# Side-chain substitutions in a minibinder against a bacterial GNAT family N-acetyltransferase

The target is a GNAT family N-acetyltransferase from bacteria.

Target sequence: MMSPFARGNEPNVARKDPGKGIVTLHHDHATRMDATTLYECLWLRSAVFNGEQQCTEPDLDGRELEPTTVLVWAAVDGHPVGTLRILDDDHIVIGRVVVNDNHRGLHIGRRMMDLALELARAVDKEITLHAQSYLENWYGDFGFVVTGPHFDEAGIDHVPMALGR

Starting binder sequence: DEELRKEFEEVVKEAKELIEELKKAGDYKKARVLERLIEFLKYLYKNDKEMLKHAMKAARLIMELIRKEEAAKQ

Folding the sequences together gives this model.
């Protein structure tokens, strides 16, 4: 069953003034988040990866509980419409990027990535991600460059990328 | 295995107890969150026991957060 939150690849346009608190950006560790917000973020990820994309790997891997893991999310009227995860491994790893396609024109993915990069740049480590191949150019717009060959992850073609320069 | 089944049953029981507490407190929204979480855990128990292990950790975190939020209302 596909979730309506996970259909398509572009956010919907806001019907209210988009510049005045309709879209809010947030980050926190899972243990400090409001419970309903955490649930909705994890639900949005699970609906996209396990329901729509037929991922063969578990979306929930337990790493949200690691002390340095940060969740980033965008909310409209208090409800998450996009989220991503920042891991602090040997490198900073941005992943689990999902956006509800009903908010096209609000630039939810870009806004979340801008915040994620602001947070990640505060750590003196290389910033990396595994991009689904069709999003290579989108990540390229943030300054990410390909660092290795394509590979299959969870049944989906990916390419490793790192923030350049 | 037998330990996974026991843990699953314990998590579901704890969630159901918290659901009843939330309903008594009038917090039907949080109760609904837990009801959906139980349904998801039951699905995983039948279909993906490896993901179930991770999902139960997330469920316990969500329940812990709910208990903190309810306690802060006092």
């Amino acid at each position: 069953m596909m979730s309506p939150f996970a259909r398509g690849n572009e956010p919907n346009v806001a019907r209210k003034d988009p510049g005045k608190g309709i879209v809010t950006l947030h980050h926190d560790h899972a243990t400090r988040m409001d419970a309903t917000t955490l649930y909705e973020c994890l639900w949005l990820r699970s609906a996209v990866f396990n329901g729509e994309q037929q991922c063969t790997e578990p979306d929930l891997d337990g790493r949200e509980l690691e002390p340095t893991t940060v969740l980033v999310w965008a909310a409209v009227d208090g409800h998450p419409v996009g989220t991503l995860r920042i891991l602090d491994d040997d490198h900073i790893v941005i992943g689990r990027v999902v956006v509800n396609d009903n908010h096209r024109g609000l630039h939810i993915g870009r806004r979340m990535m801008d915040l994620a990069l602001e947070l990640a740049r505060a750590v003196d480590k290389e910033i990396t991600l595994h991009a689904q191949s069709y999003l290579e150019n989108w990540y390229g717009d943030f300054g990410f460059v390909v660092t290795g060959p394509h590979f299959d992850e969870a049944g989906i073609d990916h390419v490793p990328m790192a923030l350049g320069r | 295995d037998e330990e996974l089944r026991k843990e699953f049953e314990e998590v579901v029981k704890e969630a159901k107890e918290l659901i009843e507490e939330l309903k008594k407190a009038g917090d039907y929204k949080k109760a609904r969150v837990l009801e959906r979480l139980i349904e998801f855990l039951k699905y995983l128990y039948k279909n993906d026991k490896e993901m179930l292990k991770h999902a139960m950790k997330a469920a316990r975190l969500i329940m812990e957060l709910i208990r903190k939020e309810e306690a802060a209302k006092q």

All structures below, and the binding outcomes drawn from them, are computed rather than measured.

## 1. K29R+E69Y

With K29R+E69Y, predicted binding comes out weaker than for the starting design, which is the first baseline. The binder keeps a positive charge at position 29 in helix 2 and trades an acid for an aromatic ring at position 69 in helix 3. Neither design is placed reliably on the target, so contacts cannot explain the decline. Both substitutions are dropped.

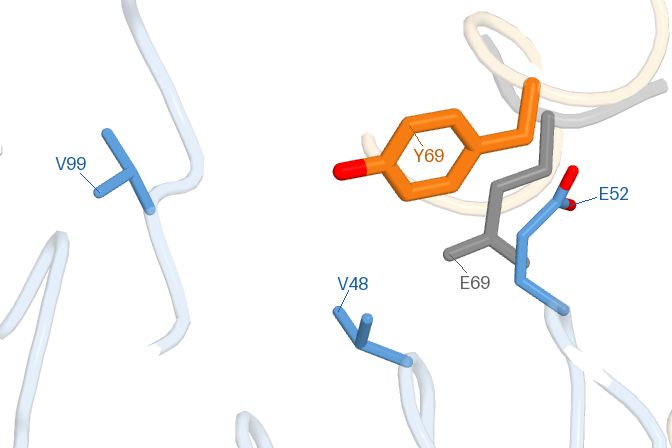
E69Y near target Val48, Glu52 and Val99, with the old binder laid onto the new pose, the old side chain gray, the new one orange and target residues blue. Throughout, dashed lines are the polar contacts of just the one model drawn; the description keeps to bonds found in a majority of the models.

## 2. A55V

According to the structural model, A55V decreases binding to the target. Valine branches close to the backbone and generally suits a helix less well than alanine, which may matter in binder helix 3. The binding position remains uncertain, and Ala55 stays.

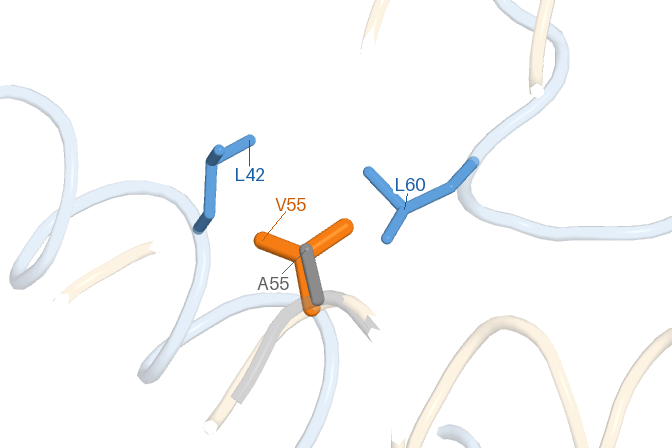
A55V near target Leu42 and Leu60, with the old binder laid onto the new pose.

## 3. R36M+A55K

The predicted affinity of the R36M+A55K variant falls behind that of the baseline. The pair removes a positive charge from binder helix 2 and adds one to helix 3. There are no dependable contacts to interpret, and neither substitution is kept.

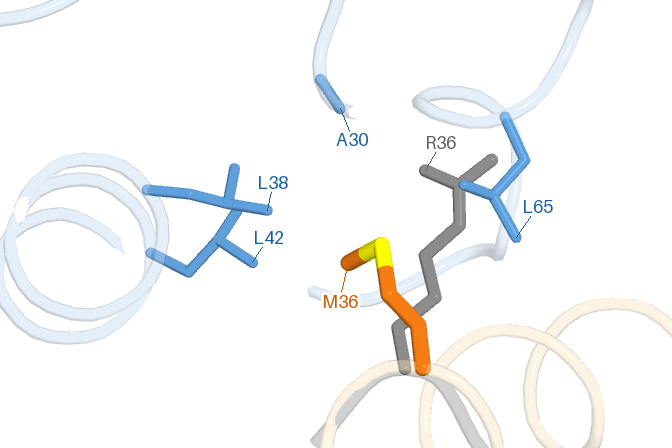
R36M near target Ala30, Leu38, Leu42 and Leu65, with the old binder superposed on the new pose.

## 4. L65A

L65A appears detrimental to predicted binding. Shortening binder Leu65 removes hydrophobic surface from helix 3, but the modelled complex is too uncertain to show what that surface touches. The leucine is retained.

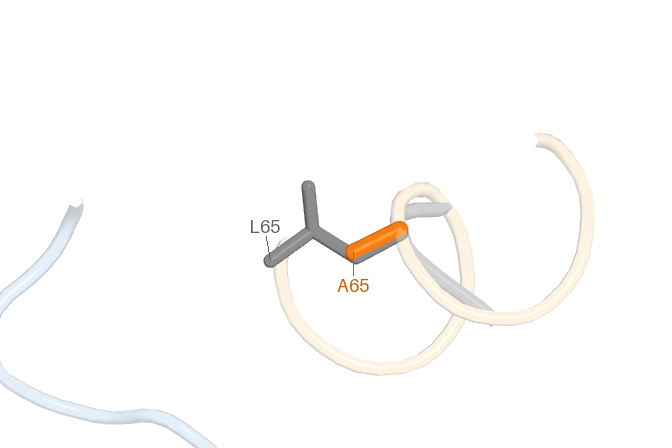
L65A, with the old binder laid onto the new pose and no target residue close enough to draw.

## 5. L61T+L65A

With L61T+L65A, computed binding is weaker than for the baseline. This round repeats the previous truncation and replaces a second leucine of binder helix 3 with the smaller, polar threonine. Both rounds hint that hydrophobic bulk on this helix is useful, though neither yields trustworthy contacts. The starting design remains the baseline.

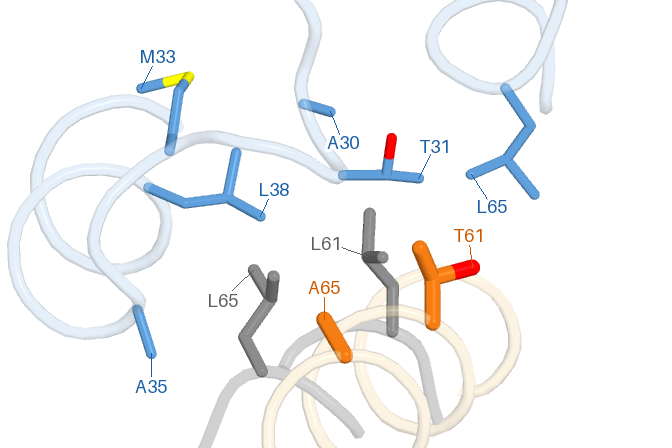
L61T+L65A with target Ala30, Thr31, Met33, Ala35, Leu38 and Leu65.

## 6. Y43F+M51Q

In the structural model, Y43F+M51Q increases binding, and the binder now takes up a well-defined position on the target. Binder Phe43, in helix 2, lacks the tyrosine hydroxyl and makes no consistent target contact. Binder Gln51, in helix 3, replaces methionine with a polar amide that grazes Pro58 and Leu60 in a target loop.

These light contacts do not account for the gain, and neither substitution can be credited alone. Both enter the baseline.

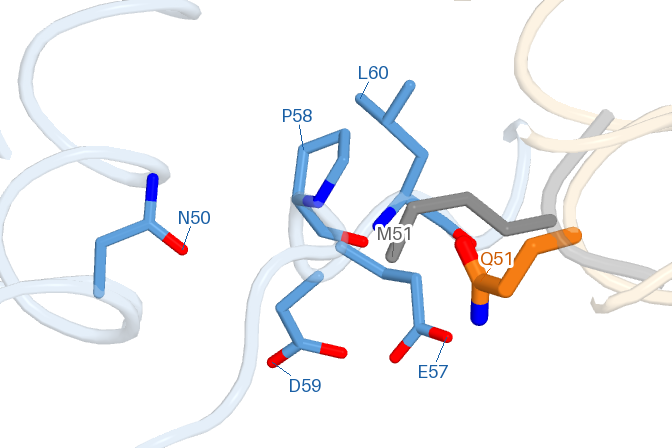
M51Q with target Asn50, Glu57, Pro58, Asp59 and Leu60.

## 7. L61F

Set against the baseline, the predicted affinity of the L61F variant comes out far behind. Binder Leu61, in helix 3, nestles among target Ala30, Thr31, Leu38 and Leu65, whereas the variant has no reliable placement. Phenylalanine is also hydrophobic, so its larger, rigid ring is probably the wrong shape for this largely nonpolar site. Leu61 is retained.

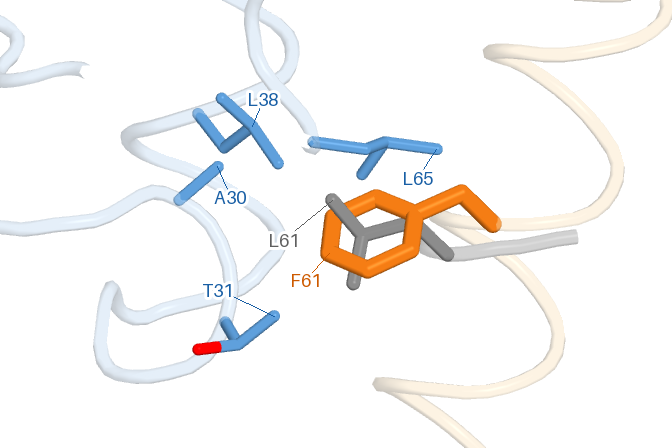
L61F with target Ala30, Thr31, Leu38 and Leu65.

## 8. D48N+K68E

D48N+K68E appears unfavorable for modelled binding. Position 48, in a binder loop, has no persistent target contact as either aspartate or asparagine. Binder Lys68, in helix 3, brushes target Thr31, and Glu68 loses that touch. So small a contact change does not readily explain the result. The baseline is unchanged.

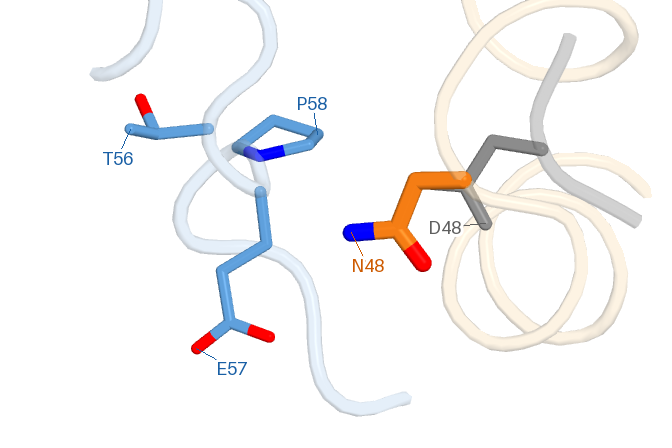
D48N with target Thr56, Glu57 and Pro58.

## 9. L61I

With L61I, predicted binding comes out far weaker than for the baseline. The fit of binder Leu61 against target Ala30, Thr31, Leu38 and Leu65 again gives way to an uncertain complex. Isoleucine matches leucine in size but branches nearer the backbone. Together with round 7, this suggests that the site depends on the shape of leucine as well as its hydrophobicity. Leu61 stays.

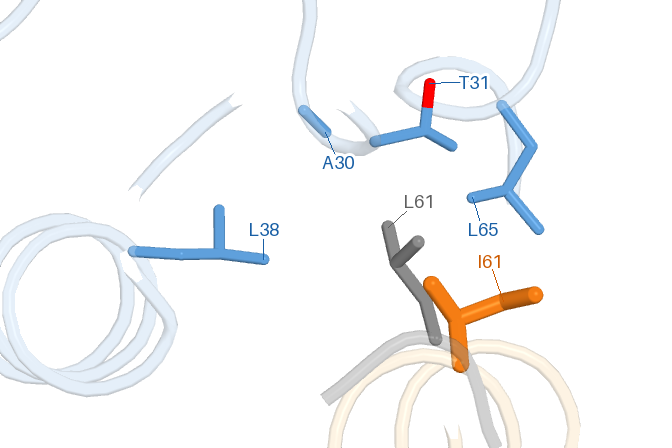
L61I with target Ala30, Thr31, Leu38 and Leu65.

## 10. V33I

According to the model, V33I greatly increases binding to the target. Binder Val33, in helix 2, rests against target Tyr39. Isoleucine, one carbon larger, keeps that contact and also reaches Thr36, about a turn away on the same target helix.

Binder helix 3 adjusts as well: Gln51 settles against target Leu60 and Ile66 against target Ala35, while His54 loses a hydrogen bond to the backbone of target Asp61. The added nonpolar bulk plausibly fills a gap and seats both helices more closely. V33I joins the baseline.

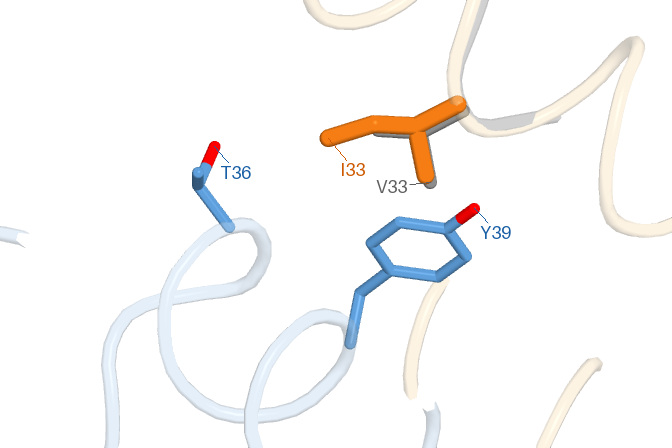
V33I with target Thr36 and Tyr39.

## 11. I33K+I62A

The computed affinity of the I33K+I62A variant lies far behind that of the baseline. Before the change, binder Ile33 contacts target Thr36 and Tyr39, and binder Ile62, in helix 3, contacts target Leu38 and Tyr39. Afterwards the binder cannot be placed with confidence. Lysine would bring a charge into this packing and alanine would leave a space, so either could be responsible. Both isoleucines are kept.

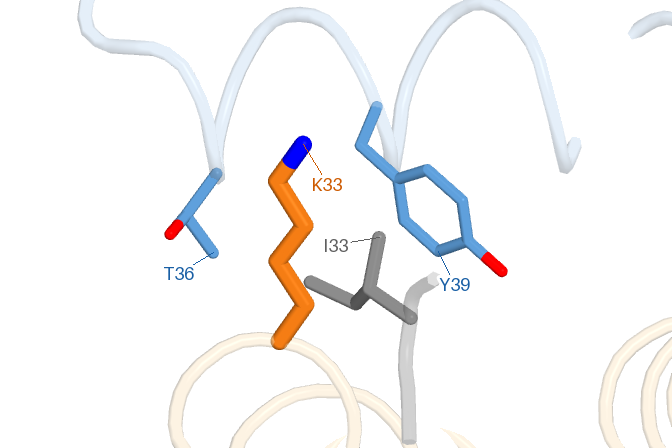
I33K with target Thr36 and Tyr39.

## 12. K29L+Q51V

K29L+Q51V appears strongly detrimental to predicted binding. Binder Lys29 only skims target Thr36 and His79, and Leu29 keeps the Thr36 touch. Binder Gln51 lies against target Pro58 and Leu60 and hydrogen-bonds to the Leu60 backbone, whereas Val51 reaches only Pro58.

Valine is shorter and has no polar side-chain group, so the lost hold on the target loop is a likely cause, although it is not tested alone. Neither substitution is carried forward.

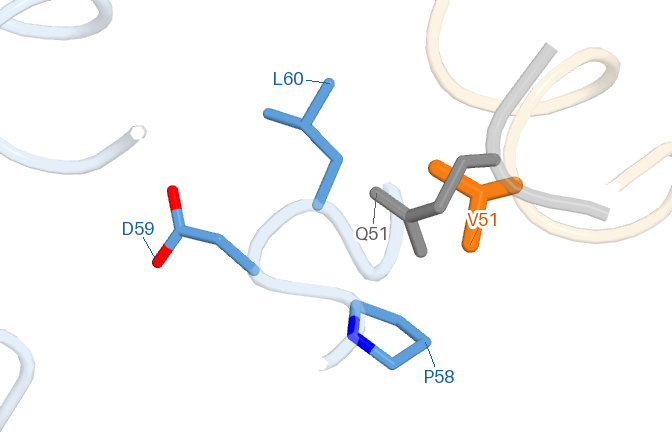
Q51V with target Pro58, Asp59 and Leu60.

## 13. F40H+E69K

With F40H+E69K, modelled binding is much weaker than for the baseline. Binder Phe40, in helix 2, meets target Phe49, while binder Glu69 lies against target Asp34 and hydrogen-bonds to the backbone of target Ala35. The variant has no dependable binding position.

Histidine is a more polar partner for the target ring, and lysine cannot accept a hydrogen bond as glutamate does. Either change may contribute, and both are dropped.

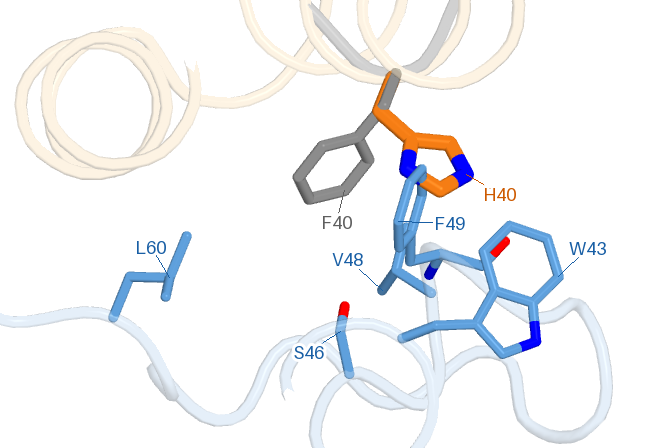
F40H near target Trp43, Ser46, Val48, Phe49 and Leu60, with the variant laid onto the earlier design's pose.

## 14. H54Y+A58Y

The structural model indicates that H54Y+A58Y increases binding. Both positions lie in binder helix 3. Tyr54 keeps the contacts of histidine with target Leu60 and Asp61 and adds Gly62. Ala58 hardly reaches target Leu42, but Tyr58 presses against target Leu42, Leu60, Gly62 and Glu64. It also hydrogen-bonds to Glu64 and to the backbone of target Gly62 and Arg63.

Tyrosine seems suited to this junction of loop and helix, offering a ring to the leucines and a hydroxyl to the polar groups. Position 58 shows the larger contact change, but the gain belongs to the pair, and both enter the baseline.

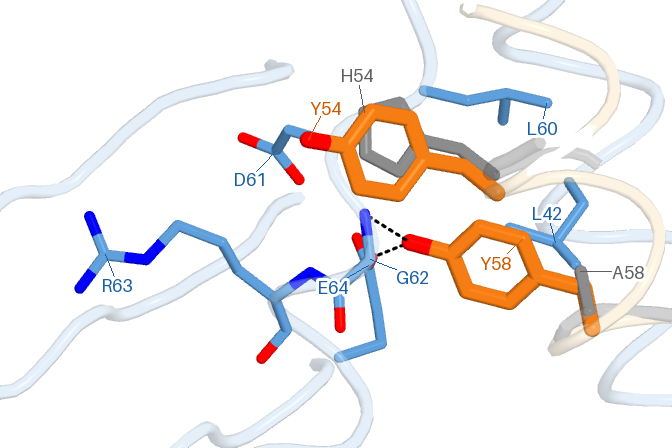
H54Y+A58Y with target Leu42, Leu60, Asp61, Gly62, Arg63 and Glu64.

## 15. R36D+E69R

The predicted affinity of the R36D+E69R variant trails that of the baseline. Binder Arg36, in helix 2, lies against target Tyr39, while the shorter Asp36 instead hydrogen-bonds to target Asn9. Binder Arg69 forms a salt bridge with target Asp34 but lacks the bond that Glu69 makes to the target Ala35 backbone.

Elsewhere, binder Phe40 gains contact with target Phe5, and binder Ile62 loses target Leu38. The new interactions apparently fail to make up for those lost, and the baseline stands.

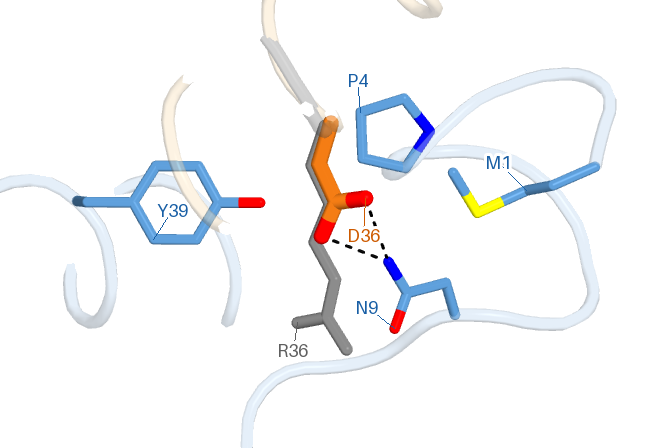
R36D near target Met1, Pro4, Asn9 and Tyr39, with the old binder laid onto the new pose.

## 16. R36Y+E69F

R36Y+E69F appears highly detrimental to computed binding. Binder Tyr36 only grazes target Tyr39, which arginine contacts closely, and binder Phe69 loses the hold of glutamate on target Asp34 and Ala35. Binder Ile62 again parts from target Leu38. The flexible original side chains may reach these partners better than rigid rings do, although the two effects cannot be separated. Arg36 and Glu69 remain.

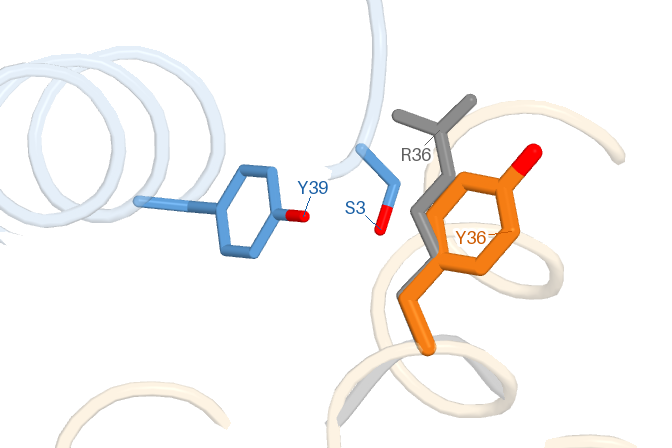
R36Y near target Ser3 and Tyr39, with the old binder superposed on the new pose.

## 17. F40L

With F40L, predicted binding comes out about equal to the baseline. Binder Phe40 contacts target Phe49 and Leu60, and Leu40 keeps Phe49 while exchanging Leu60 for Val48. Binder Leu44 also gains contact with target Val48. One set of nonpolar contacts seems to stand in for another, suggesting that an aromatic ring is not essential here. The baseline keeps Phe40.

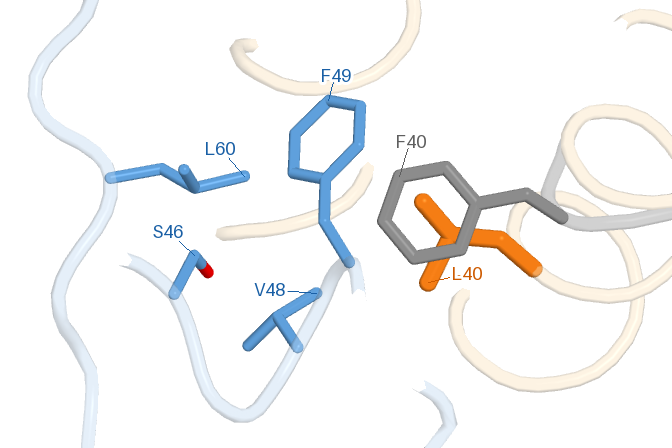
F40L with target Ser46, Val48, Phe49 and Leu60.

## Final design and target preferences

The best design is that of round 14, which carries V33I+Y43F+M51Q+H54Y+A58Y. It has a confidently modelled interface and is predicted to bind far better than the starting design.

Final binder sequence: DEELRKEFEEVVKEAKELIEELKKAGDYKKARILERLIEFLKFLYKNDKEQLKYAMKYARLIMELIRKEEAAKQ

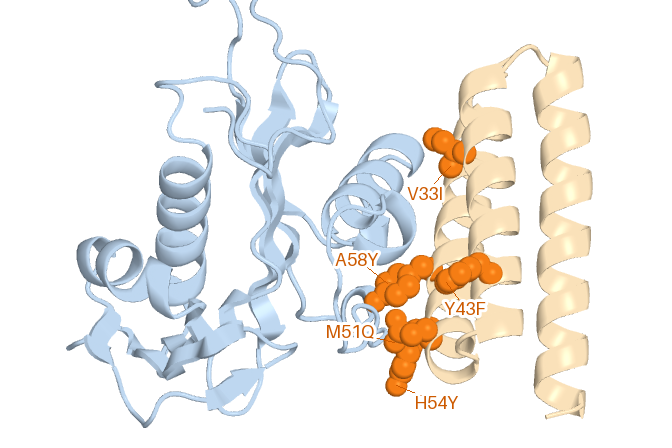
The final complex, with the target pale blue, the binder pale orange and side chains that differ from the start as orange spheres.

The predictions favor a closely fitted, mostly nonpolar face on binder helices 2 and 3. Binder Ile33, Arg36, Leu37 and Ile62 gather around target Tyr39, and binder Leu65 and Ile66 cover target Ala35. Isoleucine is preferred to valine at binder position 33, and leucine to both alternatives tried at position 61, which faces target Ala30, Thr31 and Leu38. Binder position 40 accepts phenylalanine or leucine against target Phe49, while binder Phe43 meets target Val48.

Along the target stretch from Pro58 to Glu64, the predictions favor packing combined with hydrogen bonds to the backbone. Binder Gln51 and Tyr58 supply both, with further packing from Tyr54. Near the end of helix 3, binder Glu69 makes another backbone bond, to target Ala35.

The clearest change to avoid is a ring or an earlier branch at binder position 61. On the evidence of paired substitutions, the predictions also disfavor adding charge or removing bulk at the binder isoleucines beside target Tyr39, shortening binder Gln51, and replacing binder Arg36 and Glu69, even in exchange for a salt bridge.